# An antibody against the apolar strands of an oxidoreductase domain

A surface of apolar β-strands and aromatic helices poses a double chemical problem. Its side chains need shelter from water, while its exposed backbone needs hydrogen-bond partners at precise distances and angles. Here that surface belongs to a Gfo/Idh/MocA-like oxidoreductase N-terminal domain-containing protein from Pseudomonadota, and the binder is an antibody Fv. All structures and effects on binding are computed predictions, not measurements.

Target sequence: MKKINVAIVGSGYSTRIFHVPFFKNDHRFNVIKFFERSTTRALAWFPNIDIVSNFEKLLTDEVDLIVISQ

Starting Fv: VH: EVQLVQSGAEVKKPGASVKVSCKASGYDFTVRPTHWVRQAPGQGLEWIGGILPTLGIIKYRQKFQGRVTMTADTSTSTVYMELSSLRSEDTAVYYCARVRYSIVFGDIDATFDVWGQGTLVTVSS VL: DVQVTQSPSSLSASVGDRVTITCRSSQSIINIFGKLLLSWYLHKPGKAPQLLIYEASNRASGVPDRFSGSGSGTDFTLTISSLQPEDFATYYCMQGYSGSYTFGQGTKVEIK

Structure prediction before any mutation:
């Protein structure tokens, strides 16, 4: 069964408390990218995650769902 | 190839309901929002609402809140729009449309890149 | 809600003419990525609308080069550099920002 590839935008409080636990603990989803303008906070939750600072890198055939986490 | 195929024309009386279907093919419709847009005779395009099946996210234009219900059936790759308490002003061609990006939990961007062929709903006494 | 106002409501033109249609939003429609969330659609009777321009200035796949879009802030334009017979249609702008999306009133482009 193919997982849904998720990219998460932002690495703040909502990301830590709500979005990371939700997507990390649900077998339907595979978090494959984070967007962070200047930080790498996502490595604390996904040690090998691809962190991008360019919006166009989220718009690939690989990414199924973009989650805005403010 | 990506397609949206809608159910056929409907004729209804005022006060009735109509349920229009939109079958998706060529992509995973559960992770792309599907939206509904209508055009009444002599009028422009009017957005009604949208649904993202995977997360169960649904949004309606306030004008339709309470009269519209959007659902999805993942086994048939079909989105439905049901409009109740029909009035003559609801006579329109109803289109389903797919968004380019699946973006959630923020300011949602909608750009409709693929459209169904339209379904004429006529409400007459 | 963000409103968009389209001008003119109709125009008459000949094949080969340059056509410009404007769209004005009631507020800025830029998203957190700096993208202008205005799109343009072509609509002919009996057919589904067709996406022409997204993010104010990007042509959709398969859209001829004679179609171009521009804009900043709240003022946007669609330009058809040399009108062709298949371009006689109604054109709509739409703001895709925030959760209540709105179309302009439409511009009918008719043969002169």
């Amino acid at each position: 069964m193919k997982k849904i590839n998720v990219a998460i935008v932002g690495s703040g409080y909502s990301t830590r408390i709500f979005h990371v636990p939700f997507f990390k603990n649900d077998h339907r989803f595979n978090v494959i990218k984070f967007f962070e303008r200047s930080t790498t906070r996502a490595l604390a939750w996904f040690p090998n995650i691809d962190i991008v600072s360019n919006f166009e890198k989220l718009l690939t055939d690989e990414v199924d769902l973009i989650v805005i986490s403010q | 190839e990506v397609q949206l195929v809608q159910s056929g024309a409907e004729v209804k009386k005022p006060g009735a309901s109509v349920k229009v279907s939109c079958k998706a093919s060529g992509y995973d419709f559960t992770v792309r929002p599907t939206h509904w847009v209508r055009q009444a005779p002599g009028q422009g395009l009017e957005w009604i609402g949208g649904i993202l099946p995977t997360l169960g996210i649904i949004k309606y234009r306030q004008k339709f809140q309470g009269r519209v219900t959007m659902t999805a059936d993942t086994s048939t790759s079909t989105v439905y729009m049901e409009l109740s308490s029909l009035r003559s002003e609801d006579t329109a061609v109803y289109y389903c449309a797919r968004v380019r990006y699946s973006i959630v939990f923020g300011d949602i961007d909608a750009t409709f890149d693929v459209w169904g062929q339209g379904t004429l709903v006529t409400v007459s006494s | 809600d963000v409103q968009v106002t389209q001008s003119p409501s109709s125009l008459s033109a000949s094949v080969g003419d340059r056509v410009t249609i404007t769209c004005r939003s009631s507020q800025s429609i830029i998203n957190i990525f700096g993208k202008l969330l205005l799109s343009w659609y072509l609509h002919k009777p009996g057919k589904a609308p067709q996406l022409l321009i997204y993010e104010a200035s990007n042509r959709a796949s398969g859209v001829p080069d004679r179609f171009s879009g521009s804009g900043s802030g709240t003022d946007f334009t669609l330009t058809i550099s040399s009108l062709q017979p298949e371009d006689f249609a109604t054109y709509y702008c739409m703001q895709g920002y925030s959760g209540s999306y709105t179309f302009g009133q439409g511009t009918k482009v008719e043969i002169k």

Antibody residues carry H: or L: for the heavy or light chain, and target residues have no prefix. Numbering is sequential along each chain. Each design is made from, and compared with, the baseline, meaning the best design so far.

In the starting model, CDR-H3 pairs with a target strand: the backbone of H:Ser102 hydrogen-bonds to that of Ile66, and the backbone of H:Val104 to those of Ile66 and Ile68. CDR-H1 and CDR-H2 cover Ile4, Phe22 and Phe29, while CDR-L1 meets Val9, Phe35 and Phe55.

## CDR-H3 and the flanking apolar patches

H:p.Tyr101Glu is predicted to be a strongly affinity-reducing replacement. The tyrosine rests against Leu59, whereas the variant cannot be placed reliably on the target. A carboxylate is probably a poor substitute for an aromatic ring beside leucine, which offers nothing to repay the loss of water around a charge.

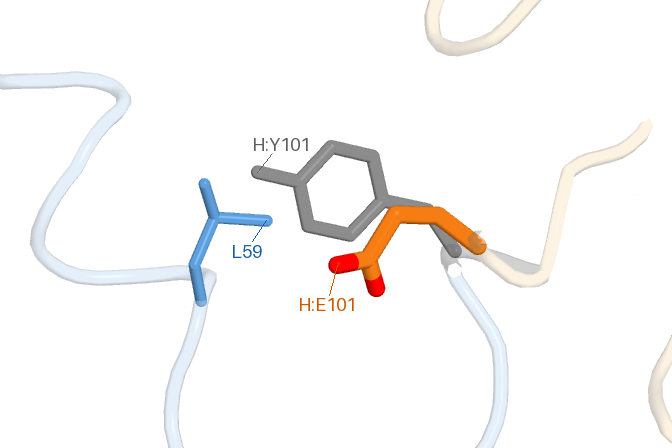
H:p.Tyr101Glu beside Leu59, with the old side chain gray, the new one orange and the target's residues blue. These views use one predicted model apiece and draw its polar contacts as dashes; the description keeps to bonds found in a majority of the models.

H:p.Ser102Trp + H:p.Ile103Val + L:p.Phe33Met greatly weakens modelled affinity. In the baseline, H:Ser102 touches Leu65, H:Ile103 lies against Ile66 and Ile68, and L:Phe33 nestles among Val9, Phe35 and Phe55. The new contacts are uncertain. Tryptophan may crowd the paired strands, and methionine may fit the aromatic cluster less well, but the effects cannot be separated.

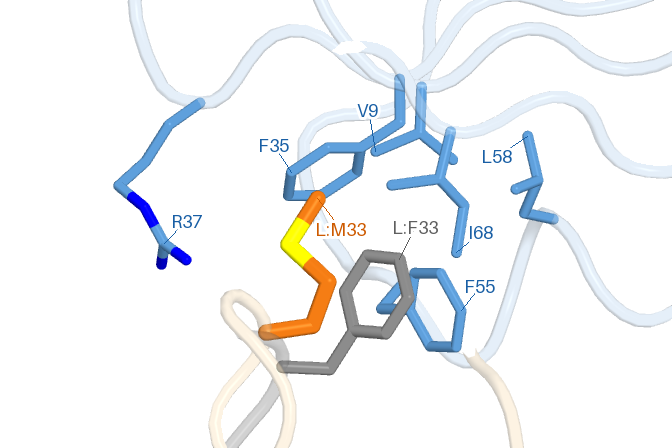
L:p.Phe33Met among Val9, Phe35, Phe55 and Leu58.

Should H:p.Thr54Arg be made, recognition of the target is expected to deteriorate sharply. This CDR-H2 threonine contacts Phe29 and forms a backbone hydrogen bond to Arg28. The variant yields no dependable structure, but a long cationic side chain plausibly suits neither the apolar patch nor the like charge of Arg28.

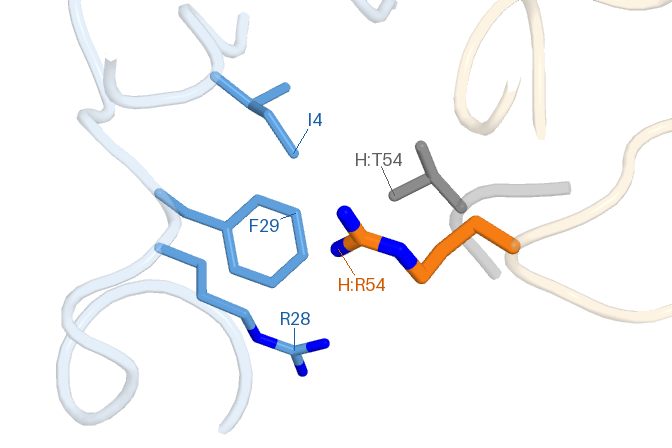
H:p.Thr54Arg near Ile4, Arg28 and Phe29.

The predicted binding of H:p.Thr54Glu + H:p.Gly106Met + L:p.Phe33Trp falls far short of the baseline. The design puts a charge at the Phe29 contact, adds a side chain where glycine only grazes Ile68, and enlarges the ring facing Phe35 and Phe55. Any of these could be costly, and no trustworthy arrangement emerges to distinguish them.

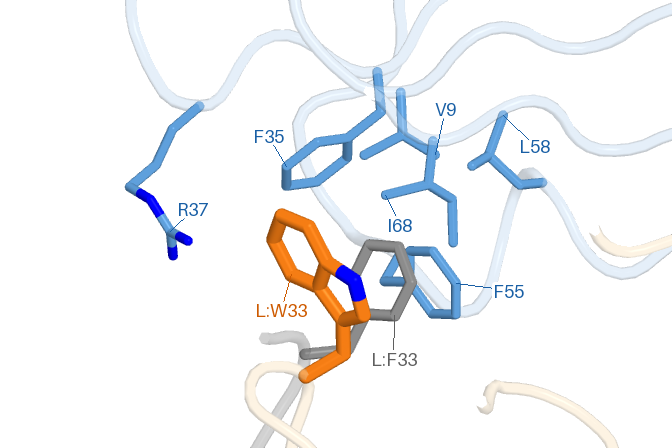
L:p.Phe33Trp among Val9, Phe35, Phe55 and Leu58.

## The paired strand and its surroundings

H:p.Val104Leu is computed to be an affinity-reducing replacement. The valine leans on Leu65 and Val67 while its backbone pairs with the target strand. Leucine is also apolar, but it reaches farther and lacks the β-branching that favors extended backbones. Its placement is unresolved, so limited room is only an inference.

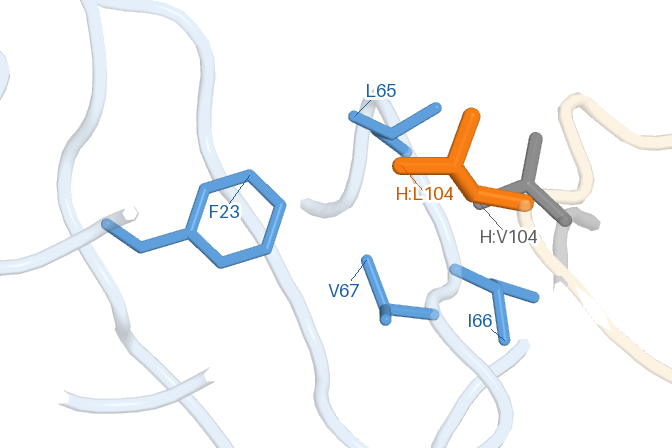
H:p.Val104Leu beside Phe23, Leu65, Ile66 and Val67.

H:p.Tyr101Pro + H:p.Ser102Ala + H:p.Gly106Asp severely weakens predicted affinity. It removes the ring on Leu59 and the serine hydroxyl near Leu65, and introduces an acid near Ile68. Proline also restricts the backbone just before the paired segment. With no reliable complex to inspect, the cause stays open.

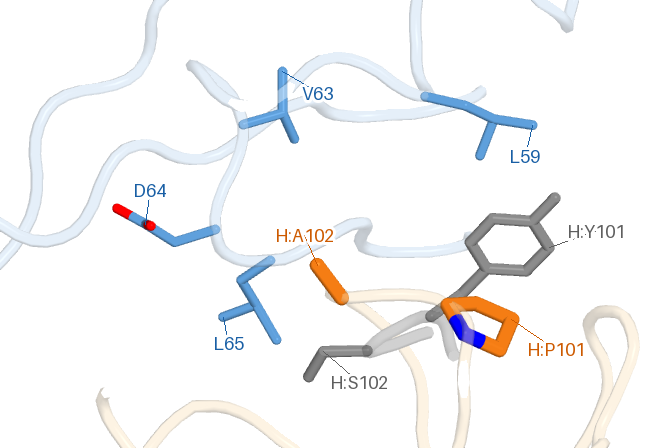
H:p.Tyr101Pro + H:p.Ser102Ala laid onto the baseline's pose, near Leu59, Val63, Asp64 and Leu65.

With H:p.Val31Gly + H:p.Ser102Val + L:p.Ile32Met, recognition is expected to deteriorate greatly. Originally H:Val31 covers Ile4, H:Ser102 adjoins Leu65, and L:Ile32 makes a backbone hydrogen bond to Arg37. The model cannot settle the variant's position. Glycine has no side chain to offer Ile4, which may contribute to the loss.

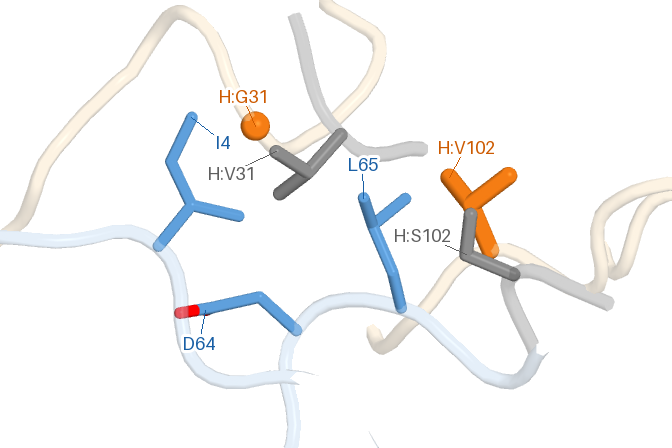
H:p.Val31Gly + H:p.Ser102Val with Ile4, Asp64 and Leu65.

In modelled binding, H:p.Ser102Val + H:p.Ile103Phe + H:p.Val104Leu underperforms the baseline by a wide margin. Consecutive residues running along Leu65 to Ile68 all become bulkier, and their contacts can no longer be assigned. Extra hydrophobic bulk may keep the backbones too far apart to pair.

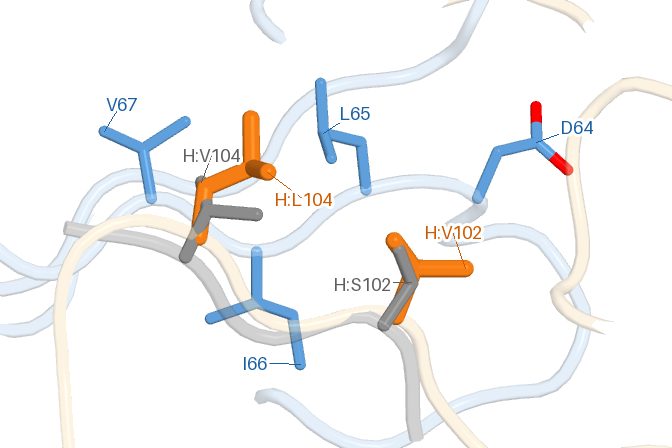
H:p.Ser102Val + H:p.Val104Leu along Asp64, Leu65, Ile66 and Val67.

H:p.Val31Glu + H:p.Ser102Gly + L:p.Phe33Leu is predicted to be a strongly affinity-reducing combination. A charge at the Ile4 contact, a looser backbone opposite Ile66 and the loss of the ring against Phe35 and Phe55 are all plausible liabilities, although the new geometry is uncertain. The starting Fv remains the baseline.

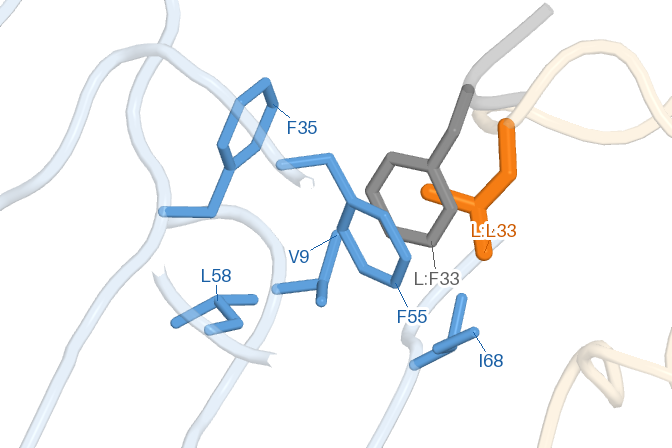
L:p.Phe33Leu among Val9, Phe35, Phe55 and Leu58.

H:p.Thr54Val + H:p.Val104Ala + H:p.Phe105Tyr greatly improves predicted affinity, and this design becomes the baseline. H:Val54 retains both the Phe29 contact and the backbone bond to Arg28. H:Ala104 gives up packing against Leu65 and Val67 but keeps its backbone bonds to Ile66 and Ile68. H:Tyr105 lies on His19 and Val67, as the phenylalanine does. Elsewhere, H:Ser102 gains a hydrogen bond to the Asp64 backbone, and H:Ile108 takes over from H:Ile103 against Ile66.

Exchanging threonine's hydroxyl for a methyl group may suit Phe29, and the small alanine may let the strands settle together more easily. No replacement is tested alone, so the credit belongs to the set.

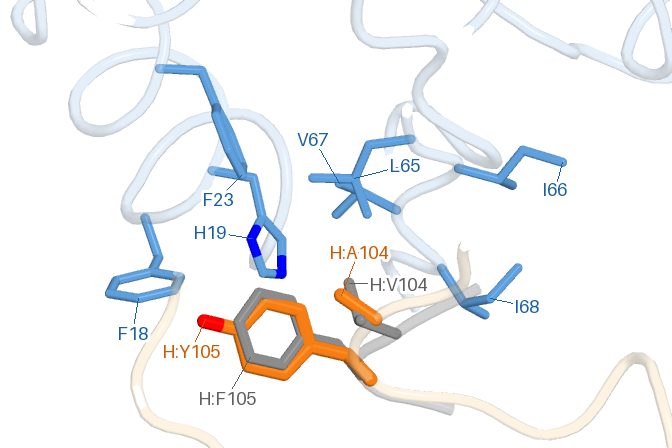
H:p.Val104Ala + H:p.Phe105Tyr with His19, Phe23 and the strand from Leu65 to Ile68.

## The contacts at Phe29 and Leu59

Should H:p.Val54Ile + H:p.Leu55Ile + H:p.Gly106Trp be made, recognition is predicted to deteriorate sharply. Both CDR-H2 positions keep their contacts, with H:Ile54 adding Ile4 and H:Ile55 adding Phe29, and H:Ile103 regains Ile66. However, H:Trp106 finds no stable partner, H:Ala104 loses its backbone bond to Ile68, and H:Ile108 leaves Ile66. Added packing apparently cannot compensate for frayed strand pairing.

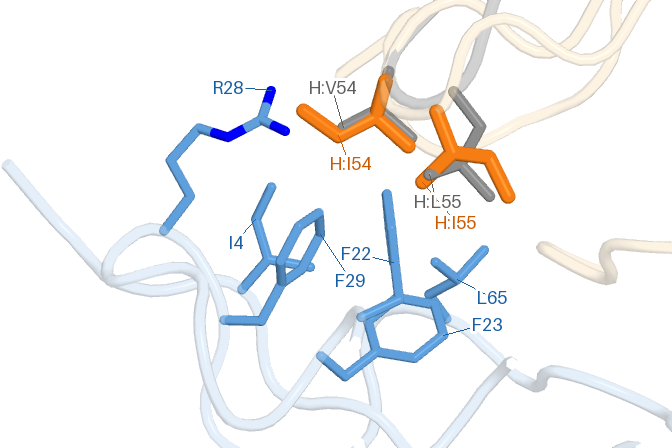
H:p.Val54Ile + H:p.Leu55Ile near Ile4, Phe22, Phe23, Arg28 and Phe29.

The computed binding of H:p.Tyr101Lys underperforms the baseline. Lysine still touches Leu59, so the contacts alone do not explain the decline. Taken with the glutamate result, it suggests that Leu59 prefers a broad, neutral ring to a flexible side chain of either charge.

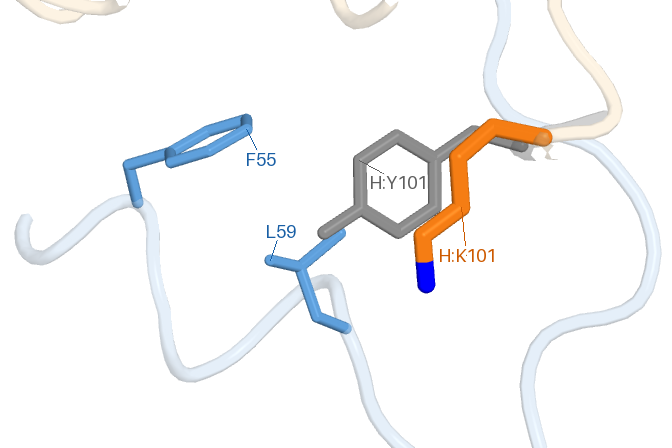
H:p.Tyr101Lys beside Phe55 and Leu59.

H:p.Val54Ala is an affinity-reducing replacement in the model. The backbone bond to Arg28 survives, but alanine no longer reaches Phe29. Although H:Leu55 picks up Leu65, this seems insufficient to offset the missing apolar cover.

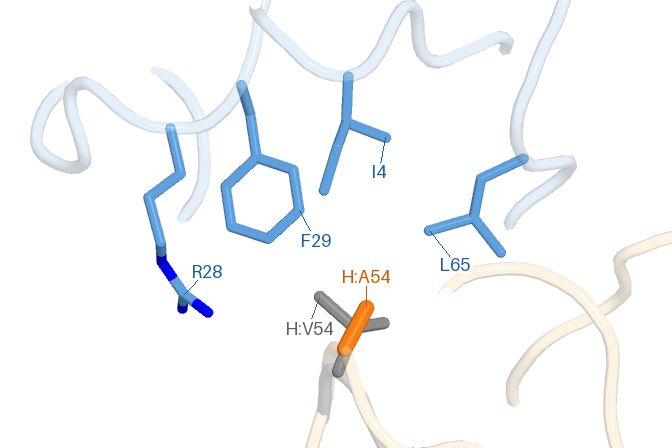
H:p.Val54Ala near Ile4, Arg28, Phe29 and Leu65.

## Side chains facing Leu65 to Ile68

H:p.Ile103Val greatly improves predicted affinity and is carried into the baseline. The isoleucine touches only Ile68, whereas the shorter valine meets both Ile66 and Ile68. Valine retains β-branching and may simply fit the strand more closely. Meanwhile, the bond from H:Ser102 to Asp64, a contact between H:Ile108 and Ile68, and the salt bridge from L:Lys35 to Glu56 all disappear, so the contacts explain the gain only in part. The same replacement appears in the earlier, much weaker design with H:Trp102 and L:Met33, showing how little a combination says about each member.

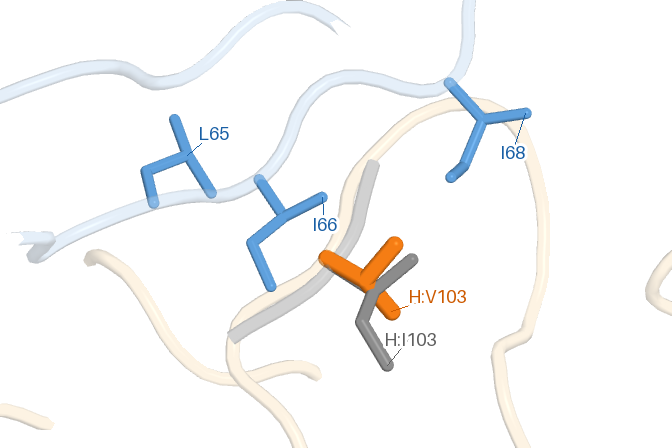
H:p.Ile103Val beside Leu65, Ile66 and Ile68.

With H:p.Ser102Lys, recognition is expected to deteriorate greatly, and the serine stays. Lysine trades the Leu65 contact and the backbone pairing with Ile66 for packing against Asp64 and hydrogen bonds to the backbones of Asp61 and Val63. H:Ala104 also loses its bond to Ile68. The long side chain seems to draw CDR-H3 toward the acidic loop at the expense of the strand.

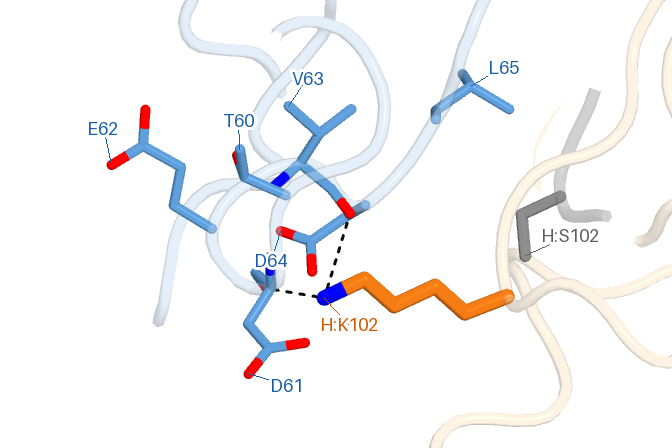
H:p.Ser102Lys beside the segment from Thr60 to Leu65.

## The interface as a whole

The best design carries H:p.Thr54Val + H:p.Ile103Val + H:p.Val104Ala + H:p.Phe105Tyr, with the light chain unchanged. Its interface is modelled with confidence, and its predicted binding is far better than that of the starting Fv.

Final Fv: VH: EVQLVQSGAEVKKPGASVKVSCKASGYDFTVRPTHWVRQAPGQGLEWIGGILPVLGIIKYRQKFQGRVTMTADTSTSTVYMELSSLRSEDTAVYYCARVRYSVAYGDIDATFDVWGQGTLVTVSS VL: DVQVTQSPSSLSASVGDRVTITCRSSQSIINIFGKLLLSWYLHKPGKAPQLLIYEASNRASGVPDRFSGSGSGTDFTLTISSLQPEDFATYYCMQGYSGSYTFGQGTKVEIK

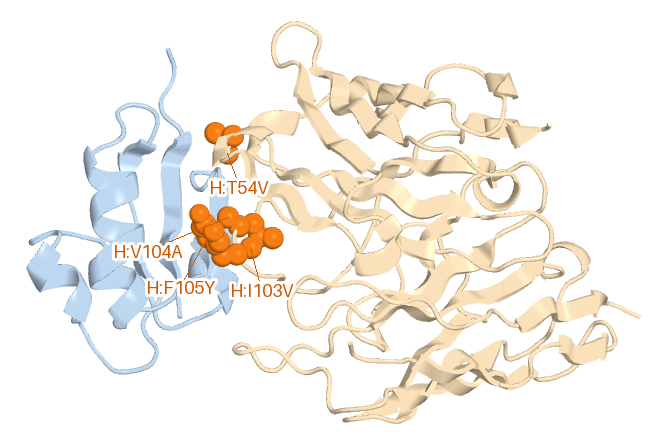
The final complex, with the target pale blue, the binder pale orange and the side chains that differ from the start as orange spheres.

The predictions favor a binder that pairs its CDR-H3 backbone with Ile66 and Ile68 and keeps the side chains there compact: H:Ser102, H:Val103 and H:Ala104. Aromatic rings flank this segment, H:Tyr101 on Leu59 and H:Tyr105 on His19 and Val67, although H:Ala104 and H:Tyr105 are supported only as part of a combination. In CDR-H2, the preference is for an uncharged side chain large enough to reach Phe29, such as H:Val54. The favored design also retains H:Val31 on Ile4, H:Leu55 against Phe22, Phe23 and Phe29, H:Ile108 on Phe55 and Ile66, and L:Phe33 in the cluster around Phe35.

The predictions disfavor charged replacements at H:54, H:101 and H:102, added bulk along the paired segment, and new contacts that come at the cost of backbone hydrogen bonds to the strand.